User: The target is the DNA polymerase beta domain protein region from Chrysiogenaceae.

Target sequence: MLHEALKQTNLTAEETRALEKALKQVKTKFAKVVTNAVIYGSTIKQSEPVKRKDLNVLVIMNQKDNDVARSLEEVLEQVDKKIKLDLKILSLEEYVAEAHLESSFYRKVTQEGVEIYKNDELLEPVSS

Starting binder: MSEEEKEFAKLLRRMLRQEREVSKRNPGNESFARSQIQIIKQYFSRKGPEYQKLFEEVIEEEEQ

Co-folded model of the target and the binder:
Amino acid sequence: MLHEALKQTNLTAEETRALEKALKQVKTKFAKVVTNAVIYGSTIKQSEPVKRKDLNVLVIMNQKDNDVARSLEEVLEQVDKKIKLDLKILSLEEYVAEAHLESSFYRKVTQEGVEIYKNDELLEPVSS
Amino acid sequence: MSEEEKEFAKLLRRMLRQEREVSKRNPGNESFARSQIQIIKQYFSRKGPEYQKLFEEVIEEEEQ
């Protein structure tokens, strides 16, 4: 999933490795918590190489839990010494609120986002 | 149908249309476009049976 998703992006090898480390932590420590992870930002699909200060990552949690969100942030922000992940951590309900309002954040992630992680065991299929 | 239900039905129709357009133009974005539909489904399920029924009705309408 990750390597296929990143083919559309201009992420560096270092950025890719940082995401691999982050997803390993998600799969081992937060498998029952994180439903989706999405990278976004106007620069990730540009054809020209772009230096970016942070790599933006949306992380969606199945349920709202401030303690778990803090743990996610602490763990995922420390996966790499060079690459800084700028995390936006929302519960499923908080993401739906963004979508309902058609916030600038929702429009940006919908138009630019590349999904790098999905846990189908936490989300129902569209068809029953 | 309540006004809230109408608003969420509109949101769902918009997301379904977006998912079809993204699937044709940019397969890399298709994954998250489909995930947004699953997220809405989960949200509707949590709101109760009226919203679950609404989700299914809108899906059926859009697939025809």

All structures and effects on binding here come from computation rather than experiment.

In which direction does Phe8Met/Phe55Asp in the binder push binding?

Advisor: Sharply downward, by prediction, so the starting design remains the reference. Binder Phe8 rests against target His100, and Phe55 against target Val126, while neither replacement keeps a steady contact. Removing aromatic surface from both the first and third helices probably explains the drop, though their shares cannot be separated.

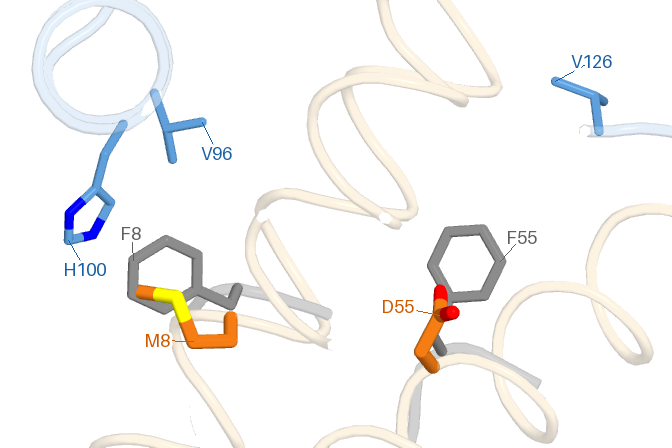
Phe8Met/Phe55Asp, with old side chains in gray, new ones in orange, and target Val96, His100 and Val126 in blue. These views use one predicted model apiece and draw its polar contacts as dashes; only those that persist from model to model count as bonds in the text.

User: Give a verdict on Phe8Met/Ile37Ala: tighter, looser, or the same binding?

Advisor: Much looser, in the model. Methionine again fails to replace the ring's contact with target His100, and alanine in the second helix hardly reaches target Val126, which isoleucine covers. Two poor mutants sharing Phe8Met cast suspicion on it, but neither tests it alone.

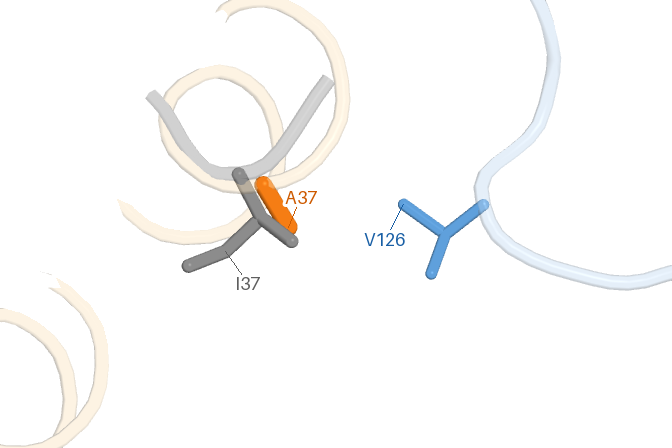
Ile37Ala beside target Val126.

User: Does the Glu7Asn/Gln18Trp/Arg46His mutant hold on to the target more tightly?

Advisor: Seemingly not; its predicted grip stays similar, and the reference stands. The original residues hydrogen-bond to target His100, Tyr106 and Asn62, respectively, and the arginine forms a salt bridge with target Glu93. Their replacements simply lie against target His100, Thr110 and Asn62. The new packing may offset the lost polar bonds.

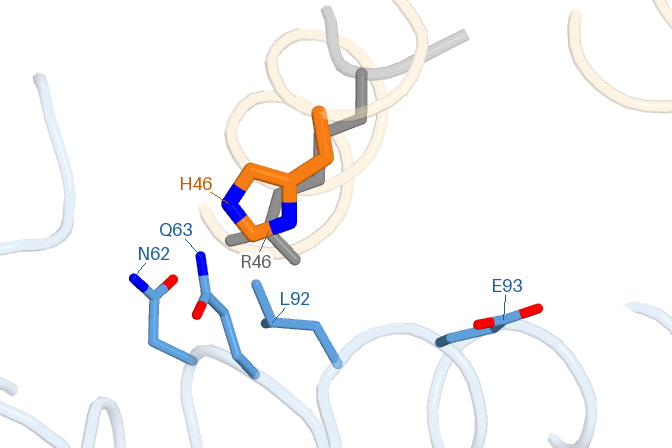
Arg46His with target Asn62, Gln63, Leu92 and Glu93.

User: For Gln18Glu/Lys41Arg, what is the direction of any change in binding?

Advisor: Upward: predicted binding improves, and this mutant becomes the reference. Binder Glu18 keeps the hydrogen bond to target Tyr106 and adds packing against it, despite the like charge of target Glu102 nearby. Binder Arg41 trades lysine's contacts along target Glu124 to Val126 for packing against Pro125 in that stretch. Meanwhile, binder Gln42 and Ser45 gain backbone partners in target Glu124 and Val126. A better fit to the target's tail may contribute, but either mutation could be responsible.

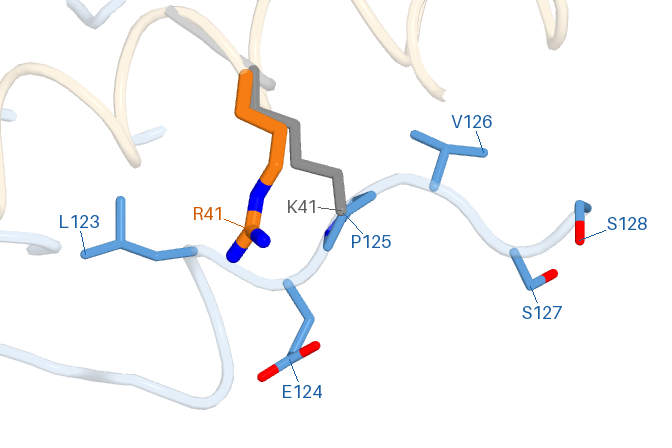
Lys41Arg alongside the target's tail, Leu123 to Ser128.

User: Does Asn29Ser/Gln42Ala/Gln52Asn show enhanced affinity over this reference?

Advisor: Yes, computed affinity is enhanced, and all three mutations join the reference. At the start of the second helix, binder Ser29 retains hydrogen bonds to target Lys45 and the Gln111 backbone, and adds one to the backbone of target Gly113. Binder Asn52 bonds to the backbone of target Val126, whereas glutamine only grazes the tail. Binder Ala42 gives up a bond to target Glu124 but stays against target Leu123. Shorter side chains may let the binder settle closer to the exposed backbone.

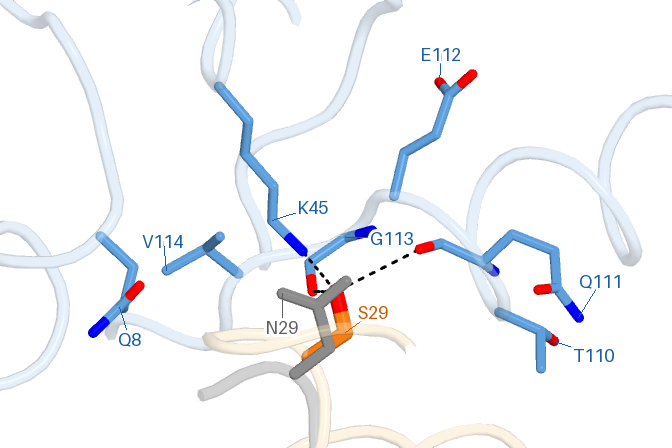
Asn29Ser with target Lys45, Gln111, Gly113 and their neighbors.

User: Briefly: Leu11Val/Ala42Val and binding?

Advisor: No appreciable effect is predicted, so neither is kept. Binder Leu11 contacts target Ala99 and His100, but the shorter valine only brushes the histidine. Binder Val42 extends alanine's contact with target Leu123 to Glu124 and Pro125. The loss and gain may cancel, or both may matter little.

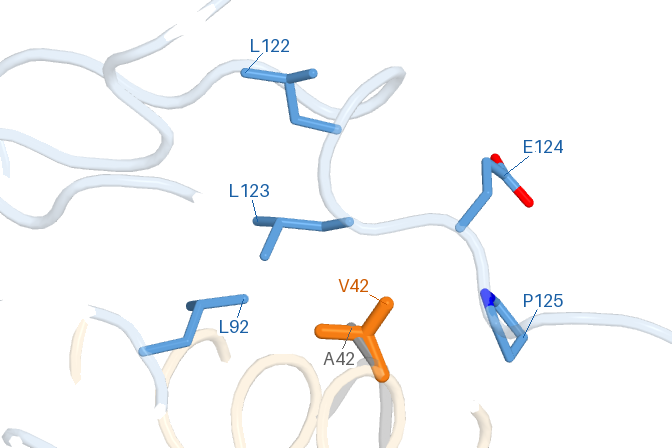
Ala42Val with target Leu92 and Leu122 to Pro125.

User: Which way does Met15Ser/Ser29Gly/Ser35Asp push binding?

Advisor: Downward, in the prediction. Binder Ser15 lacks methionine's contact with target Ala99, and Gly29 loses serine's hydrogen bonds to target Lys45, Gln111 and Gly113. Binder Asp35 puts a negative charge beside target Glu115, where serine offers a hydrogen bond. Lost contacts and repulsion could both contribute.

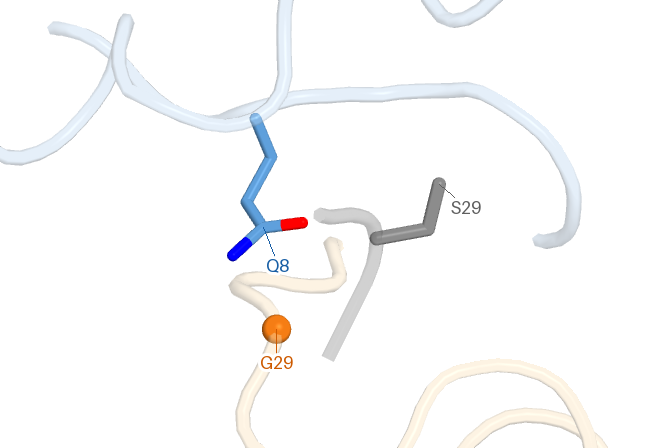
Ser29Gly near target Gln8, with the old binder laid onto the new pose.

User: Tighter, looser, or the same for Glu7Asp/Asn26Trp/Phe32Glu?

Advisor: Far looser, as modelled. Binder Phe32 sits in a largely hydrophobic pocket that includes target Val38, Leu58, Ile60, Tyr95 and Val109. Glutamate abandons these and holds only target Glu115, plausibly because burying a charge is costly. Binder Trp26 also loses asparagine's bond to the backbone of target Gln111, while binder position 7 stays marginal. The vacated pocket is the likeliest cause.

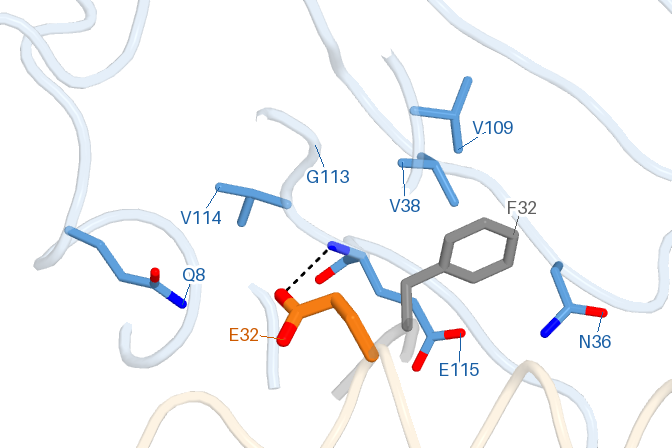
Phe32Glu with target Asn36, Val38, Val109 and Glu115.

User: Does Arg14His/Ile39Val/Arg46Asn grip the target more tightly?

Advisor: Seemingly not; its modelled grip loosens greatly. Binder His14 still reaches target Glu102, but lacks arginine's salt bridge there and its bond to the backbone of target Ala99. Binder Val39, a carbon smaller than isoleucine, keeps target Leu92 and loses Tyr95. Binder Asn46 drops the hydrogen bonds to target Asn62 and Leu122. With three sites changed together, none can take the blame alone.

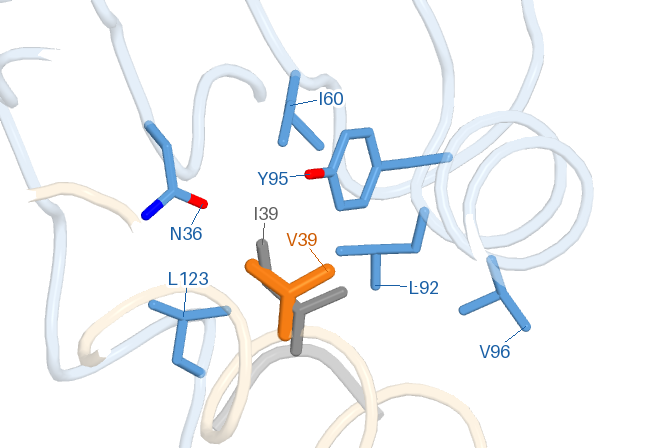
Ile39Val with target Leu92, Tyr95 and surrounding residues.

User: For Ser35Asn/Asn52Tyr, which way does binding move, if at all?

Advisor: Downward: predicted binding deteriorates. Binder Asn35 touches target Glu115 without serine's hydrogen bond, and binder Tyr52 leans on target Pro125 in place of asparagine's bond to the Val126 backbone. Both sites seem to value a well-placed polar group over added bulk.

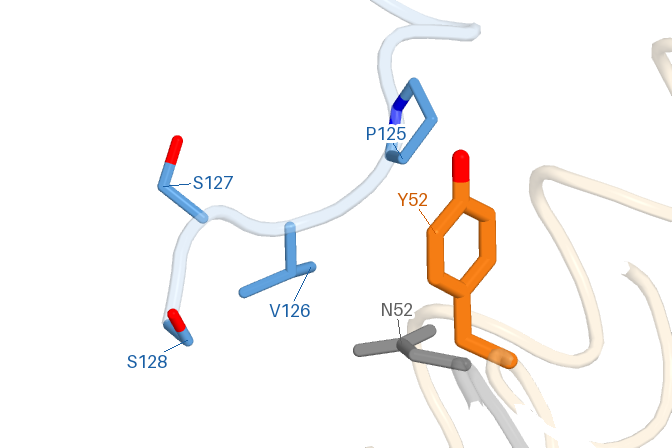
Asn52Tyr beside target Pro125 to Ser128.

User: Is affinity enhanced over the reference in Phe32Gln/Ser35Arg/Phe44Asn?

Advisor: No, computed affinity is greatly diminished. Binder Gln32 still meets target Val38 and Val109 but misses Leu58, Ile60 and Tyr95, and binder Asn44 loses the ring's contact with target Val96. Binder Arg35 replaces a hydrogen bond to target Glu115 with a salt bridge, which apparently cannot make up for the missing hydrophobic packing.

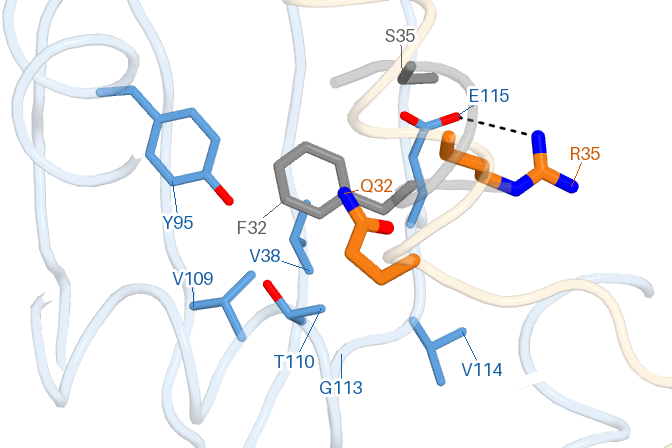
Phe32Gln/Ser35Arg with target Val38, Tyr95, Val109 and Glu115.

User: In short, what does Ile39Tyr/Arg46Pro do to binding?

Advisor: It is predicted to impair it severely. Binder Tyr39 keeps isoleucine's partners, adds target Ile60 and Leu123, and hydrogen-bonds to target Asn36 and Glu115, so its contacts do not explain the drop. Binder Pro46 exchanges arginine's hydrogen bonds for contact with target Val126. Proline lacks a backbone amide hydrogen and may disturb the second helix, or tyrosine may crowd its site.

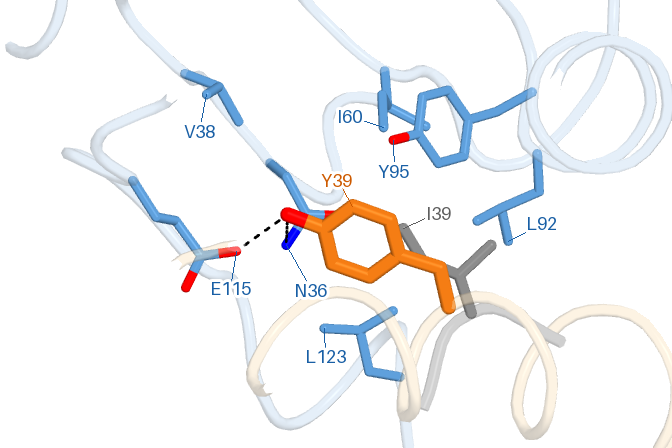
Ile39Tyr with target Asn36, Ile60, Leu92, Tyr95, Glu115 and Leu123.

User: In which direction does Glu5Gln/Ser31Pro/Arg46Gln push binding?

Advisor: Nowhere; predicted binding stays about level, and the reference is unchanged. Binder position 5 has no steady contact either way. Binder Pro31 loses serine's hydrogen bond to target Glu115, and Gln46 loses arginine's bonds to target Asn62 and Leu122. Together with the mutant carrying Arg46His, this suggests that the arginine's bonds are dispensable.

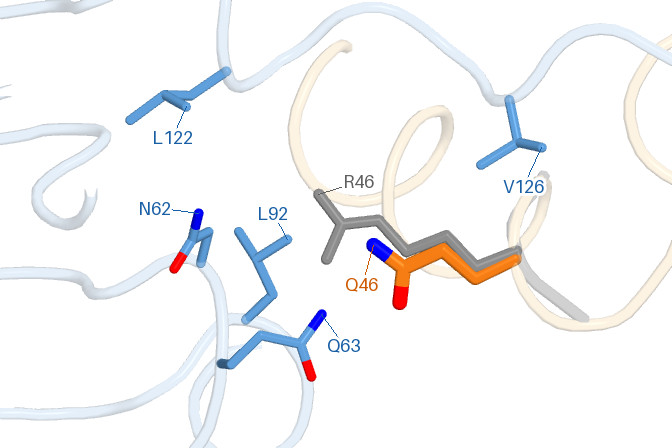
Arg46Gln with target Asn62, Gln63, Leu92, Leu122 and Val126.

User: What is the verdict on Gly28Glu/Ser45Met: tighter, looser, or the same?

Advisor: Much looser, by prediction. Gly28 in the binder's loop skims target Gln8, Lys45, Gly113 and Val114, whereas glutamate finds no lasting partner. Binder Met45 stays against target Pro125 but loses serine's bond to the Val126 backbone. Binder Asn26 and Pro27 also lose their hydrogen bonds to the target, so the loop may depend on glycine's small size or backbone freedom.

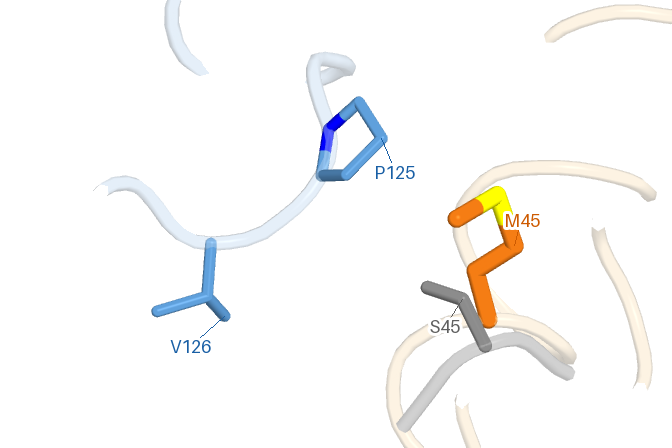
Ser45Met beside target Pro125 and Val126.

User: Does the Arg14Thr/Arg46Gly mutant hold on more tightly?

Advisor: Seemingly not; its computed grip loosens. Binder Thr14 reaches neither target Glu102 nor Ala99, and Gly46 gives up the bonds to target Asn62 and Leu122. Since other mutants lose binder Arg46 without an evident cost, Arg14 is the more likely source of the decline.

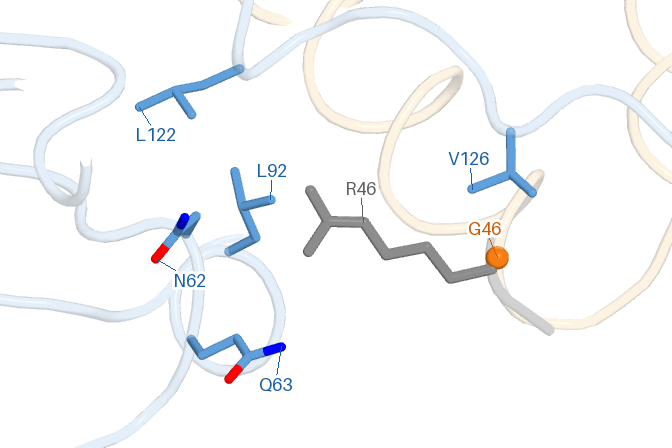
Arg46Gly with target Asn62, Gln63, Leu92, Leu122 and Val126.

User: For Leu11Ile/Glu18His/Ile40Met, indicate the direction of any change in binding.

Advisor: Steeply downward, in the model. Binder Ile11 keeps target His100 but loses Ala99. Binder His18 moves a hydrogen bond from target Tyr106 to Thr110, and Met40 makes fuller contact with target Val96. These modest exchanges do not readily explain so large a drop, although bonds lost farther away, at binder Pro27 and Ser29, suggest a shifted fit.

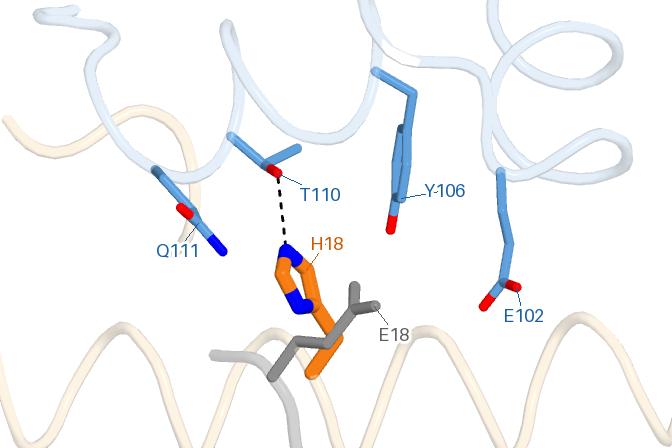
Glu18His with target Glu102, Tyr106, Thr110 and Gln111.

User: Does Arg14Ile/Asn26Leu/Phe44Leu show enhanced affinity over the reference?

Advisor: No, expected affinity is much diminished. Binder Ile14 cannot form arginine's salt bridge with target Glu102, and Leu26 loses asparagine's bond to the backbone of target Gln111. Binder Leu44 falls short of target Val96, which phenylalanine reaches. Hydrophobic side chains seem ill suited to the first two sites, and size may matter at the third.

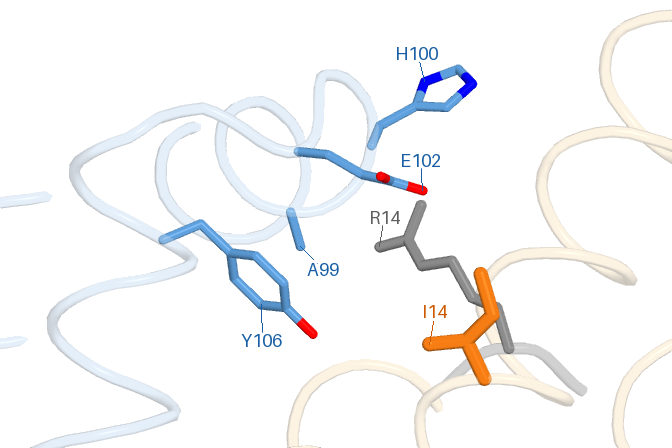
Arg14Ile with target Ala99, His100, Glu102 and Tyr106.

User: Briefly: Arg14Asn/Pro27Gln and binding?

Advisor: The pair impairs predicted binding. Binder Asn14 is polar but short and uncharged, and it only grazes target Glu102, arginine's salt-bridge partner. Binder Gln27 loses the hydrogen bond from proline's backbone to target Lys45, perhaps because the loop is less firmly shaped.

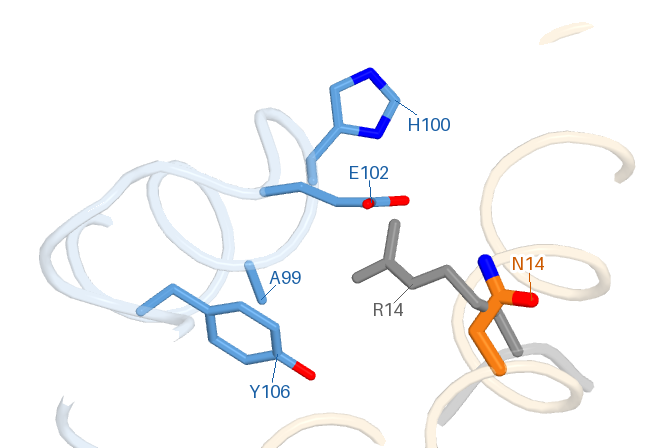
Arg14Asn with target Ala99, His100, Glu102 and Tyr106.

User: Which design is best overall?

Advisor: The one carrying Gln18Glu/Asn29Ser/Lys41Arg/Gln42Ala/Gln52Asn. Its predicted binding is far better than the starting design's, and its interface is modelled with confidence.

Final sequence: MSEEEKEFAKLLRRMLREEREVSKRNPGSESFARSQIQIIRAYFSRKGPEYNKLFEEVIEEEEQ

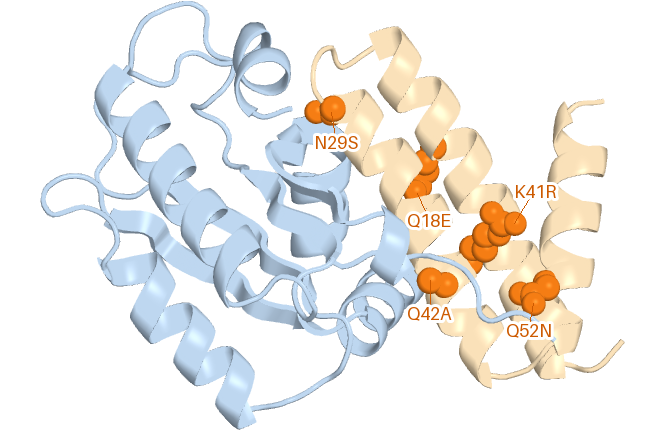
The final complex, with the target in pale blue, the binder in pale orange, and side chains that differ from the start as orange spheres.

User: What does this target want from a binder?

Advisor: The predictions favor a hydrophobic center with well-placed polar groups around it, though each position's role is inferred from combined mutations. At the center, binder Phe32 fills the pocket around target Val38, Ile60 and Tyr95. Binder Ile39 covers target Leu92 and Tyr95, and binder Phe44 reaches target Val96.

Around that center, they favor the long, positive binder Arg14 opposite target Glu102, and the binder's Asn26, Pro27, Gly28 and Ser29 near target Lys45, Gln111 and Gly113. Small hydrogen-bonding side chains also suit binder position 35, facing target Glu115, and positions 45 and 52, facing the backbone of target Val126. Binder positions 31, 42 and 46 appear more tolerant.

The predictions argue against polar replacements for binder Phe32, short neutral ones for Arg14, an acid at position 35, and bulk in place of the small polar contacts. They also disfavor pairing Ile39Tyr with Arg46Pro and, at least in the starting design, the combinations that remove the ring of binder Phe8.